Engineer: What is the target?

Analyst: It is bacterial 6-carboxy-5,6,7,8-tetrahydropterin synthase. The site spans strands, neighbouring loops and some helix. Every structure and binding effect discussed here is a computed prediction, not a measurement.

Engineer: The target sequence is: MFELMVETSFSAAHRLKVGNKKCENLHGHNWKVQLFLSANELNKAGIVLDFKEAKRRLKKVAEPLDHSYLNELPFFKKIGPTSENIAGYLYQKLKVLFAKNKKIKINKVTVWESEGSTASYFS

The starting design, a 91-residue minibinder, is: VNVELLSIEQKRKVVADGGLEVYFLDLTIRADDRKLAVAVHAAKQKDASWDDLEIIIVYFKDENGEEVPKSEIDDEVKDKVKEFVKEKLSQ

Modelled complex:
């Protein structure tokens, strides 16, 4: 079994009510996003998928979040734009883009809110 | 520290529920001989003074695109960045 990782980032603002803090203040982050892919087989070129293609798809899925106020995006109005929910959103969008690659599995999507703080979504 | 604004661009403005205005800006500055890319998010209520603008510096990046920790950036540089943003938005 082979595993690939590609990453990108996006810069966005959000506001959260979490716990007992004043989470109503604006917070801005440069989220790093990591996509983990796996396959049991290599293609004719001896690779799972071209890294540039994998990164291009990851960037395409992340683009609507970049330079945005996440709270105003429809999918975050009900569930809030936490790092966990961002990871879940990105996973679902990537699942669509990889649907035709039947030999490739999306293992997880990991988002880094800051150095040392991550949230992941698994299948 | 001598801080020069090389470029500033408002990438987006979002008007949120309740009248909150959120701004997204990219800057390039020169701090002494060091060229830095800067990402900034800012917000104020529609009816609030520009003096109430909340400004968050999201990152600094060097010429190689590598993030420079904000703790390594002098407060004077950060203050100048915020000044450039306020001037840009209040025009």
């Amino acid at each position: 079994m082979f595993e690939l990782m590609v990453e990108t980032s996006f810069s966005a603002a959000h506001r959260l009510k979490v716990g007992n803090k004043k989470c109503e203040n604006l917070h801005g982050h440069n989220w790093k996003v990591q996509l983990f892919l796996s396959a049991n087989e290599l293609n004719k070129a001896g690779i799972v998928l071209d890294f540039k293609e994998a990164k291009r798809r990851l960037k395409k899925v992340a683009e609507p979040l970049d330079h945005s106020y996440l709270n105003e995006l429809p999918f975050f109005k009900k569930i809030g734009p936490t790092s966990e929910n961002i990871a879940g959103y990105l996973y679902q969008k990537l699942k669509v883009l990889f649907a035709k690659n039947k030999k490739i599995k999306i293992n997880k999507v990991t988002v880094w809110e800051s150095e040392g703080s991550t949230a992941s979504y698994f299948s | 520290v001598n801080v020069e604004l090389l470029s500033i661009e408002q990438k987006r403005k979002v008007v949120a529920d309740g009248g909150l205005e959120v701004y997204f800006l990219d800057l390039t500055i020169r701090a002494d001989d060091r060229k830095l890319a800067v990402a900034v998010h800012a917000a104020k209520q529609k009816d609030a003074s520009w003096d109430d603008l909340e400004i968050i510096i999201v990152y600094f990046k060097d010429e190689n695109g590598e993030e420079v920790p904000k703790s390594e950036i002098d407060d004077e540089v950060k203050d100048k960045v915020k000044e450039f943003v306020k001037e840009k938005l209040s025009q």

We begin with binder F24->L. This strand 2 phenylalanine rests against target A13, H67, S68 and Y69.

Analyst: The change is predicted to be harmful, with no reliable binding arrangement. The ring may fill space that leucine cannot in this setting. The start remains the incumbent, the design each step must beat.

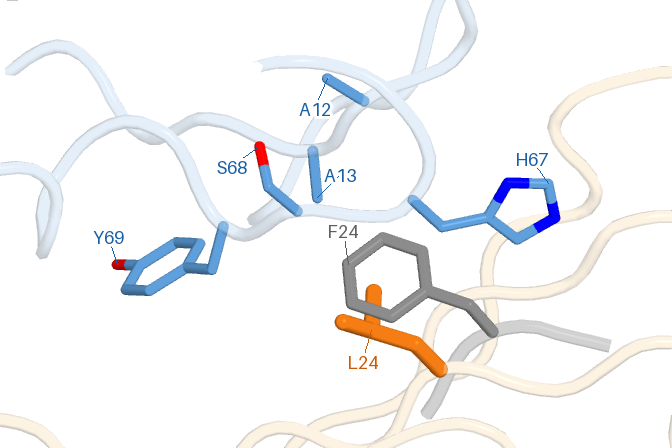
F24->L near target A13, H67, S68 and Y69, with the old side chain gray, the new one orange and target residues blue. Throughout, dashed lines are the polar contacts of just the one model drawn; the text follows the consensus of the predictions, so the two can differ.

Engineer: What about A16->K with D17->N, on strand 1? A16 touches target Y69 and E72, and D17's backbone hydrogen-bonds to E72 despite their like charges.

Analyst: They are predicted to be very harmful, leaving the placement uncertain. Lysine may crowd the alanine's spot, though either change could be responsible.

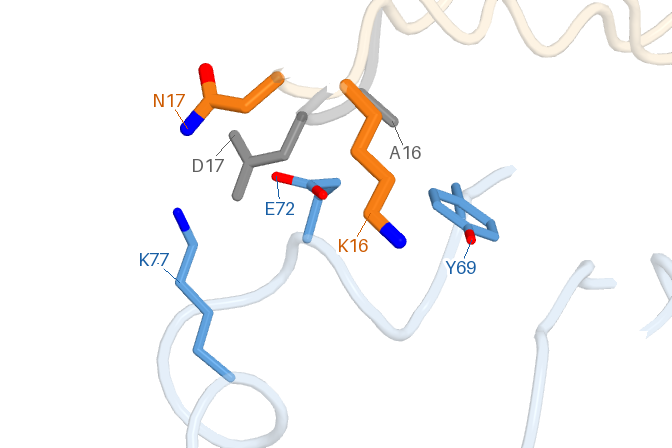
A16->K and D17->N beside target Y69, E72 and K77.

Engineer: Next come V14->I, L20->Y, A39->L and I56->S. V14 meets target Y69, L20 meets R15 and Y69, A39 has no lasting contact, and I56 lies against L26 and H27.

Analyst: This set is predicted to be helpful and becomes the incumbent. I14 adds target S68, Y20 keeps leucine's partners, and L39 grazes S11. S56 keeps H27 and hydrogen-bonds to the G28 backbone. Binder A43 and E54 now engage the target's N25–L26 loop, while K11 and D26 release target H67. The smaller serine may let strand 4 settle closer, but no change is isolated.

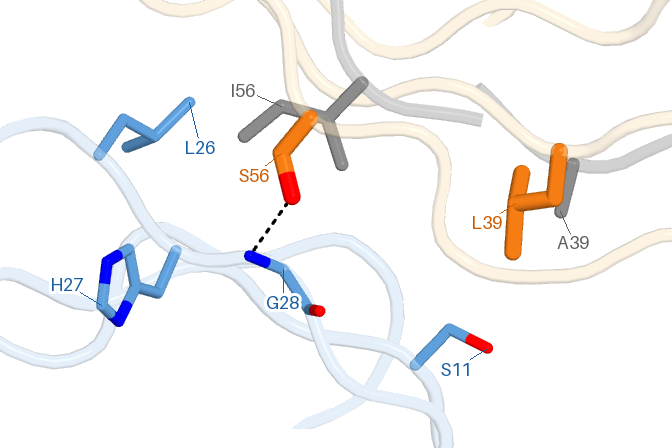
I56->S and A39->L with target S11, L26, H27 and G28.

Engineer: And I14->D, where isoleucine touches target S68 and Y69?

Analyst: It is predicted to be strongly harmful, and no dependable complex emerges. A charged carboxylate is probably a poor substitute for hydrocarbon against the tyrosine ring.

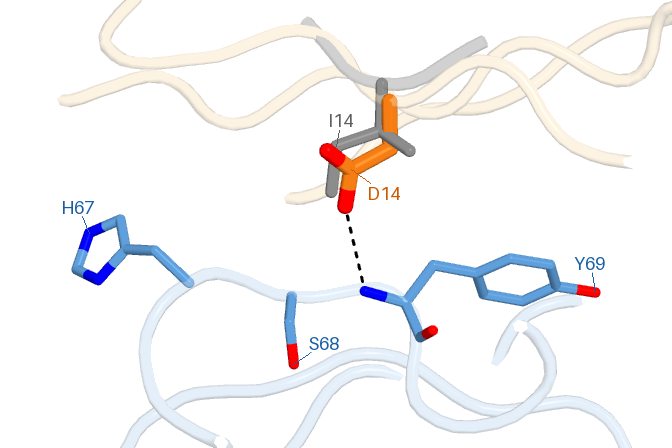
I14->D near target H67, S68 and Y69.

Engineer: Consider A16->R, V22->Q, V58->H and Y59->Q. A16 contacts target Y69 and E72, V22 contacts L26 and Y69, V58 spans G28 to N30, and Y59 touches N30.

Analyst: The combination is predicted to be very harmful, with the docking unresolved. Replacing compact nonpolar side chains with longer polar ones may spoil the fit.

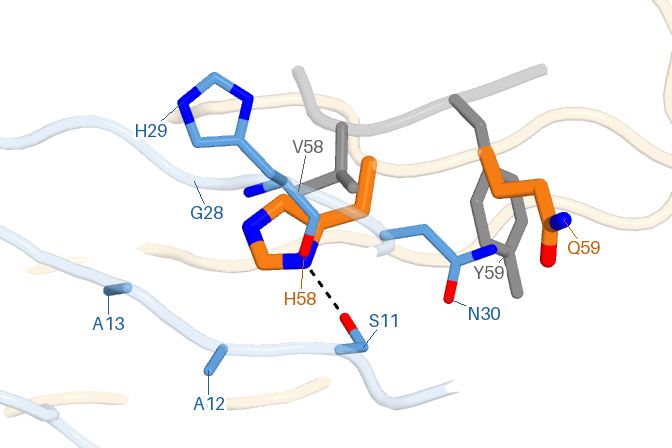
V58->H and Y59->Q by target S11 to A13 and G28 to N30.

Engineer: How about A16->G with H41->Y? A16 sits by target Y69 and E72, and H41, on strand 3, covers S11, A12, A13 and G28.

Analyst: The pair is predicted to be harmless, about level with the incumbent, which stays. G16 only brushes target E72. Y41 keeps A12 and A13 and hydrogen-bonds to the backbones of S11 and S68. A gain and a loss might cancel.

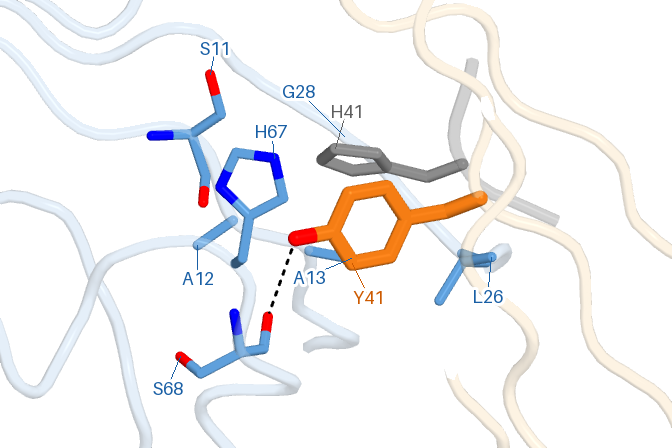
H41->Y among target S11 to A13, G28 and S68.

Engineer: Take A16->K, D17->K, V22->L and H41->I. A16, V22 and H41 have the partners just described, and D17 holds target E72 and forms a salt bridge with K77.

Analyst: This step is predicted to be harmful. K16 hydrogen-bonds to target Y69 but approaches the positive R15, and K17 has no stable partner. L22 keeps valine's contacts, while I41 touches A13 and L26. Charge repulsion and the lost bridge plausibly contribute.

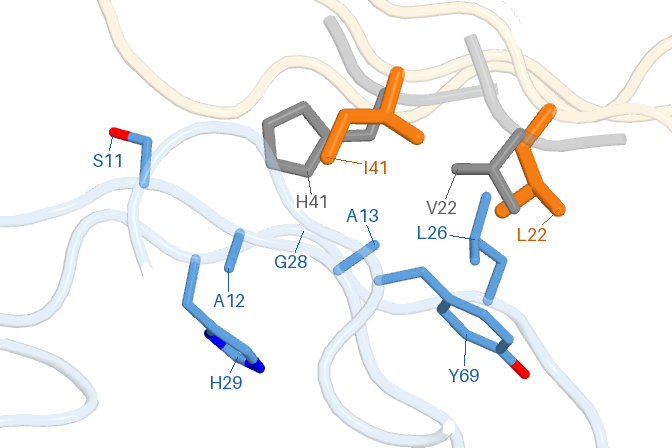
H41->I and V22->L near target A13, L26 and Y69.

Engineer: What of A16->G, F24->S, L39->Y and V58->L? A16 meets target Y69 and E72, F24 meets A13, H67 and S68, L39 skims S11, and V58 covers G28 to N30.

Analyst: Together they are predicted to be severely harmful, giving no trustworthy placement. Serine may leave a hollow where the ring was, but the causes cannot be separated.

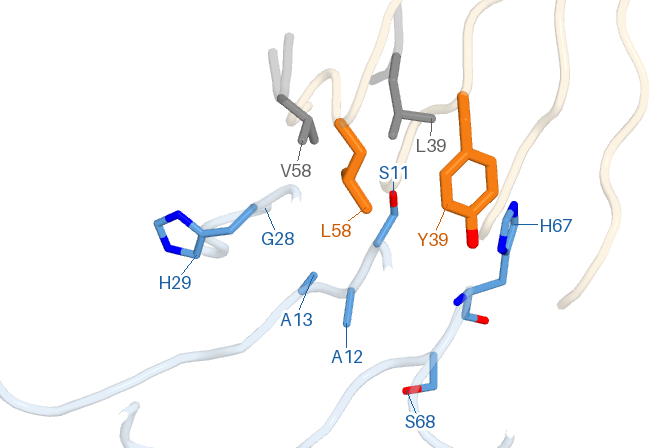
V58->L and L39->Y near target S11, G28, H29 and H67.

Engineer: Then D17->Y with V22->M? D17 engages target E72 and K77, and V22 touches L26 and Y69.

Analyst: These are predicted to be very harmful, and the binding mode is unclear. Tyrosine cannot form the salt bridge, and methionine may be too long.

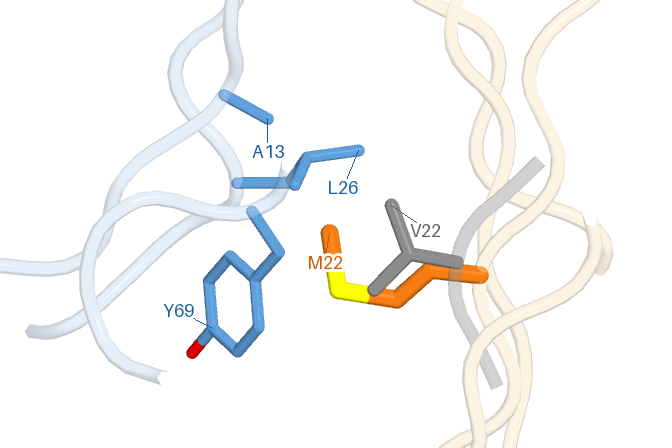
V22->M beside target A13, L26 and Y69.

Engineer: Now R12->K and E54->F. Binder R12 hydrogen-bonds to the target's H67 backbone. E54, on strand 4, touches N25 and bonds to the L26 backbone.

Analyst: The pair is predicted to be highly harmful, without a convincing complex. Lysine can still donate a hydrogen bond, so suspicion falls more on phenylalanine.

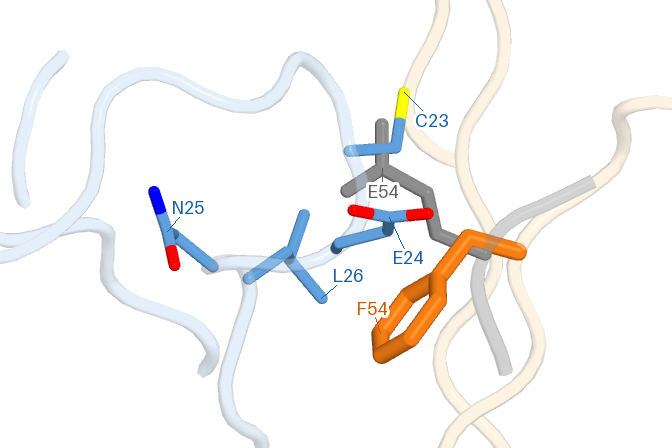
E54->F by target C23, E24, N25 and L26.

Engineer: What about E54->W alone, at that same N25–L26 contact?

Analyst: That too is predicted to be very harmful, with no settled orientation. It suggests this loop suits a flexible polar side chain better than a bulky ring.

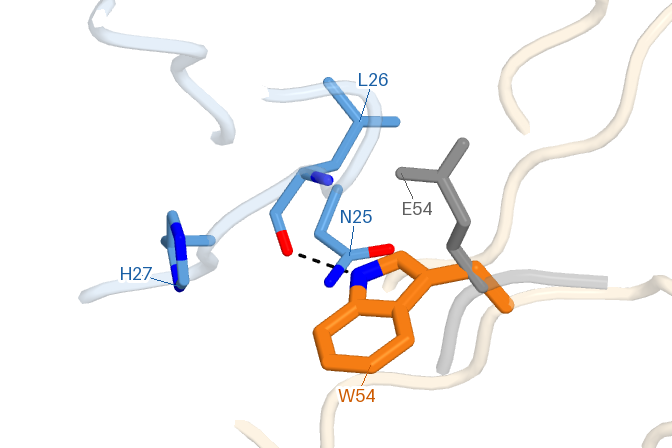
E54->W near target N25, L26 and H27.

Engineer: And V22->I, where valine meets target L26 and Y69?

Analyst: The extra carbon is predicted to be harmful. I22 keeps only Y69, and binder D17 loses its backbone bond to target E72. The fit here seems tight enough for added bulk to shift the neighbouring strand.

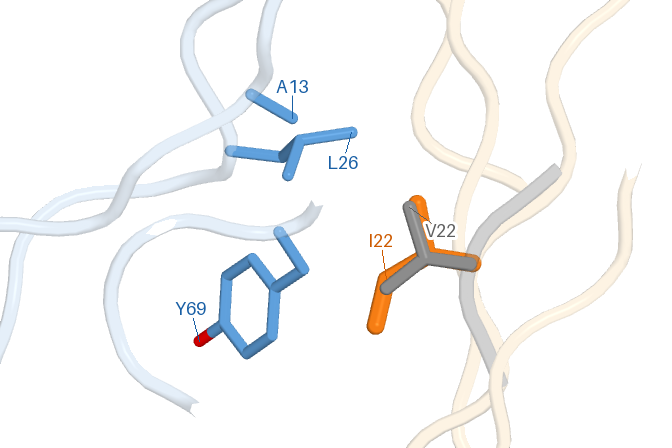
V22->I with target A13, L26 and Y69.

Engineer: Suppose Y20->K, F24->Y, A42->L and Y59->N. Y20 lies against target R15 and Y69, F24 against A13, H67 and S68, and Y59 against N30, while A42 grazes L26.

Analyst: This step is predicted to be strongly harmful, and the docking is again doubtful. Lysine beside target R15 may be repelled, though that is only one candidate cause.

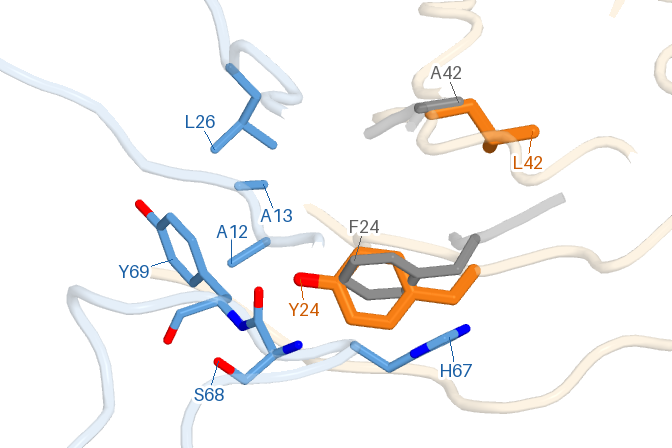
F24->Y and A42->L near target A13, L26, H67 and Y69.

Engineer: How does H41->F fare alone? The histidine covers target S11 to A13 and G28.

Analyst: It is predicted to be very helpful, making a new incumbent. F41 keeps the same partners and binder F24 loses target A13, so contacts alone do not explain the gain. A nonpolar ring is probably easier to bury against these small residues.

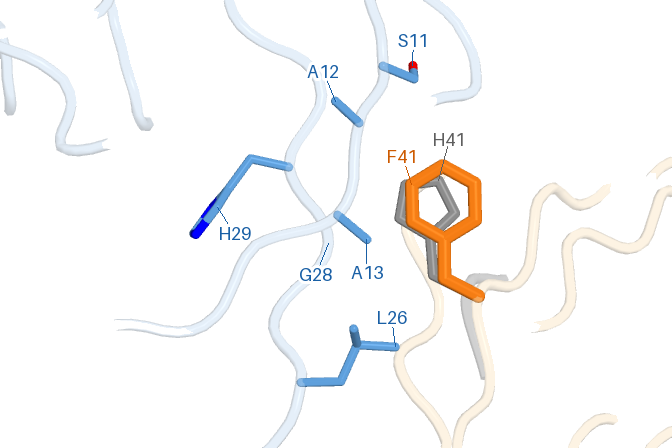
H41->F against target S11, A12, A13 and G28.

Engineer: Now R12->K with F24->L? R12 bonds to the target's H67 backbone, and F24 touches H67, S68 and Y69.

Analyst: The pair is predicted to be helpful and is carried forward. K12 preserves the bond, and L24 keeps only H67. F41 trades target S11 and G28 for H67 and S68, and V22 leaves L26. Leucine was predicted to hurt the starting design, so perhaps F41 now fills the vacated space, although K12 could also contribute.

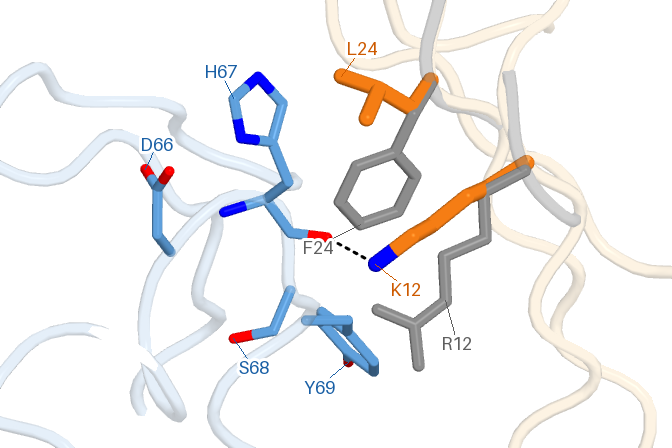
F24->L and R12->K beside target D66, H67, S68 and Y69.

Engineer: What about K12->I, F41->L, S56->T and E67->F? K12 bonds to the target's H67 backbone, F41 covers A12, A13, H67 and S68, S56 engages H27 and G28, and binder E67, in a loop, hydrogen-bonds to N30.

Analyst: They are predicted to be very harmful, with no credible arrangement. Losing the central ring along with polar side chains probably removes too much support.

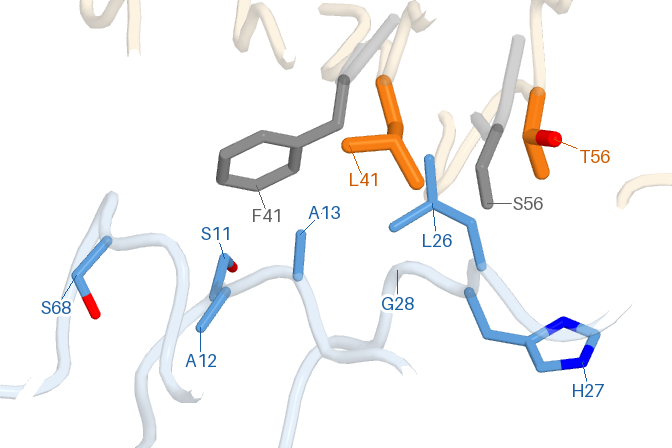
F41->L and S56->T near target A12, A13, H27, G28 and S68.

Engineer: Which design comes out best?

Analyst: The incumbent carrying R12->K, V14->I, L20->Y, F24->L, A39->L, H41->F and I56->S. Its modelled interface is confident, and it is predicted to be far better than the start: VNVELLSIEQKKKIVADGGYEVYLLDLTIRADDRKLAVLVFAAKQKDASWDDLEISIVYFKDENGEEVPKSEIDDEVKDKVKEFVKEKLSQ

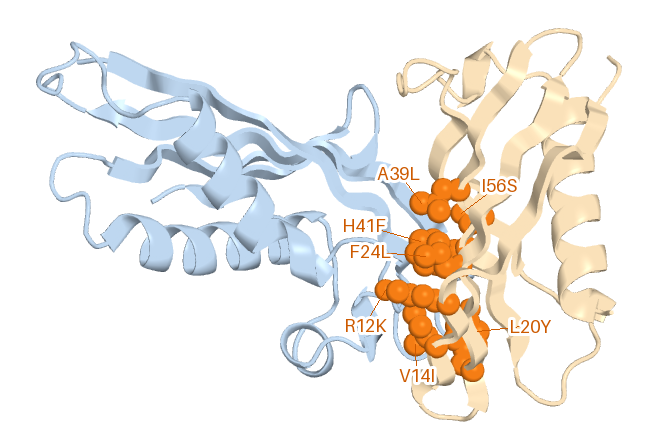
The final complex, with the target pale blue, the binder pale orange and side chains that differ from the start as orange spheres.

Engineer: So what does this target want from a binder?

Analyst: The predictions favor phenylalanine at binder 41, over target A12, A13, H67 and S68, with leucine at 24 suiting that setting. Around target Y69 they favor nonpolar contact from I14, a small A16, Y20 and a compact V22. The favored designs also keep polar anchors: binder K12 to the H67 backbone, D17 to E72 and K77, E54 and S56 to the L26 and G28 backbones, and E67 to N30, alongside packing from V58 and Y59. Many of these preferences rest on grouped changes. The clearest things to avoid are aspartate at 14, a bulky ring at 54 and extra bulk at 22, while positive charge at 16, 17 or 20 is a less certain hazard.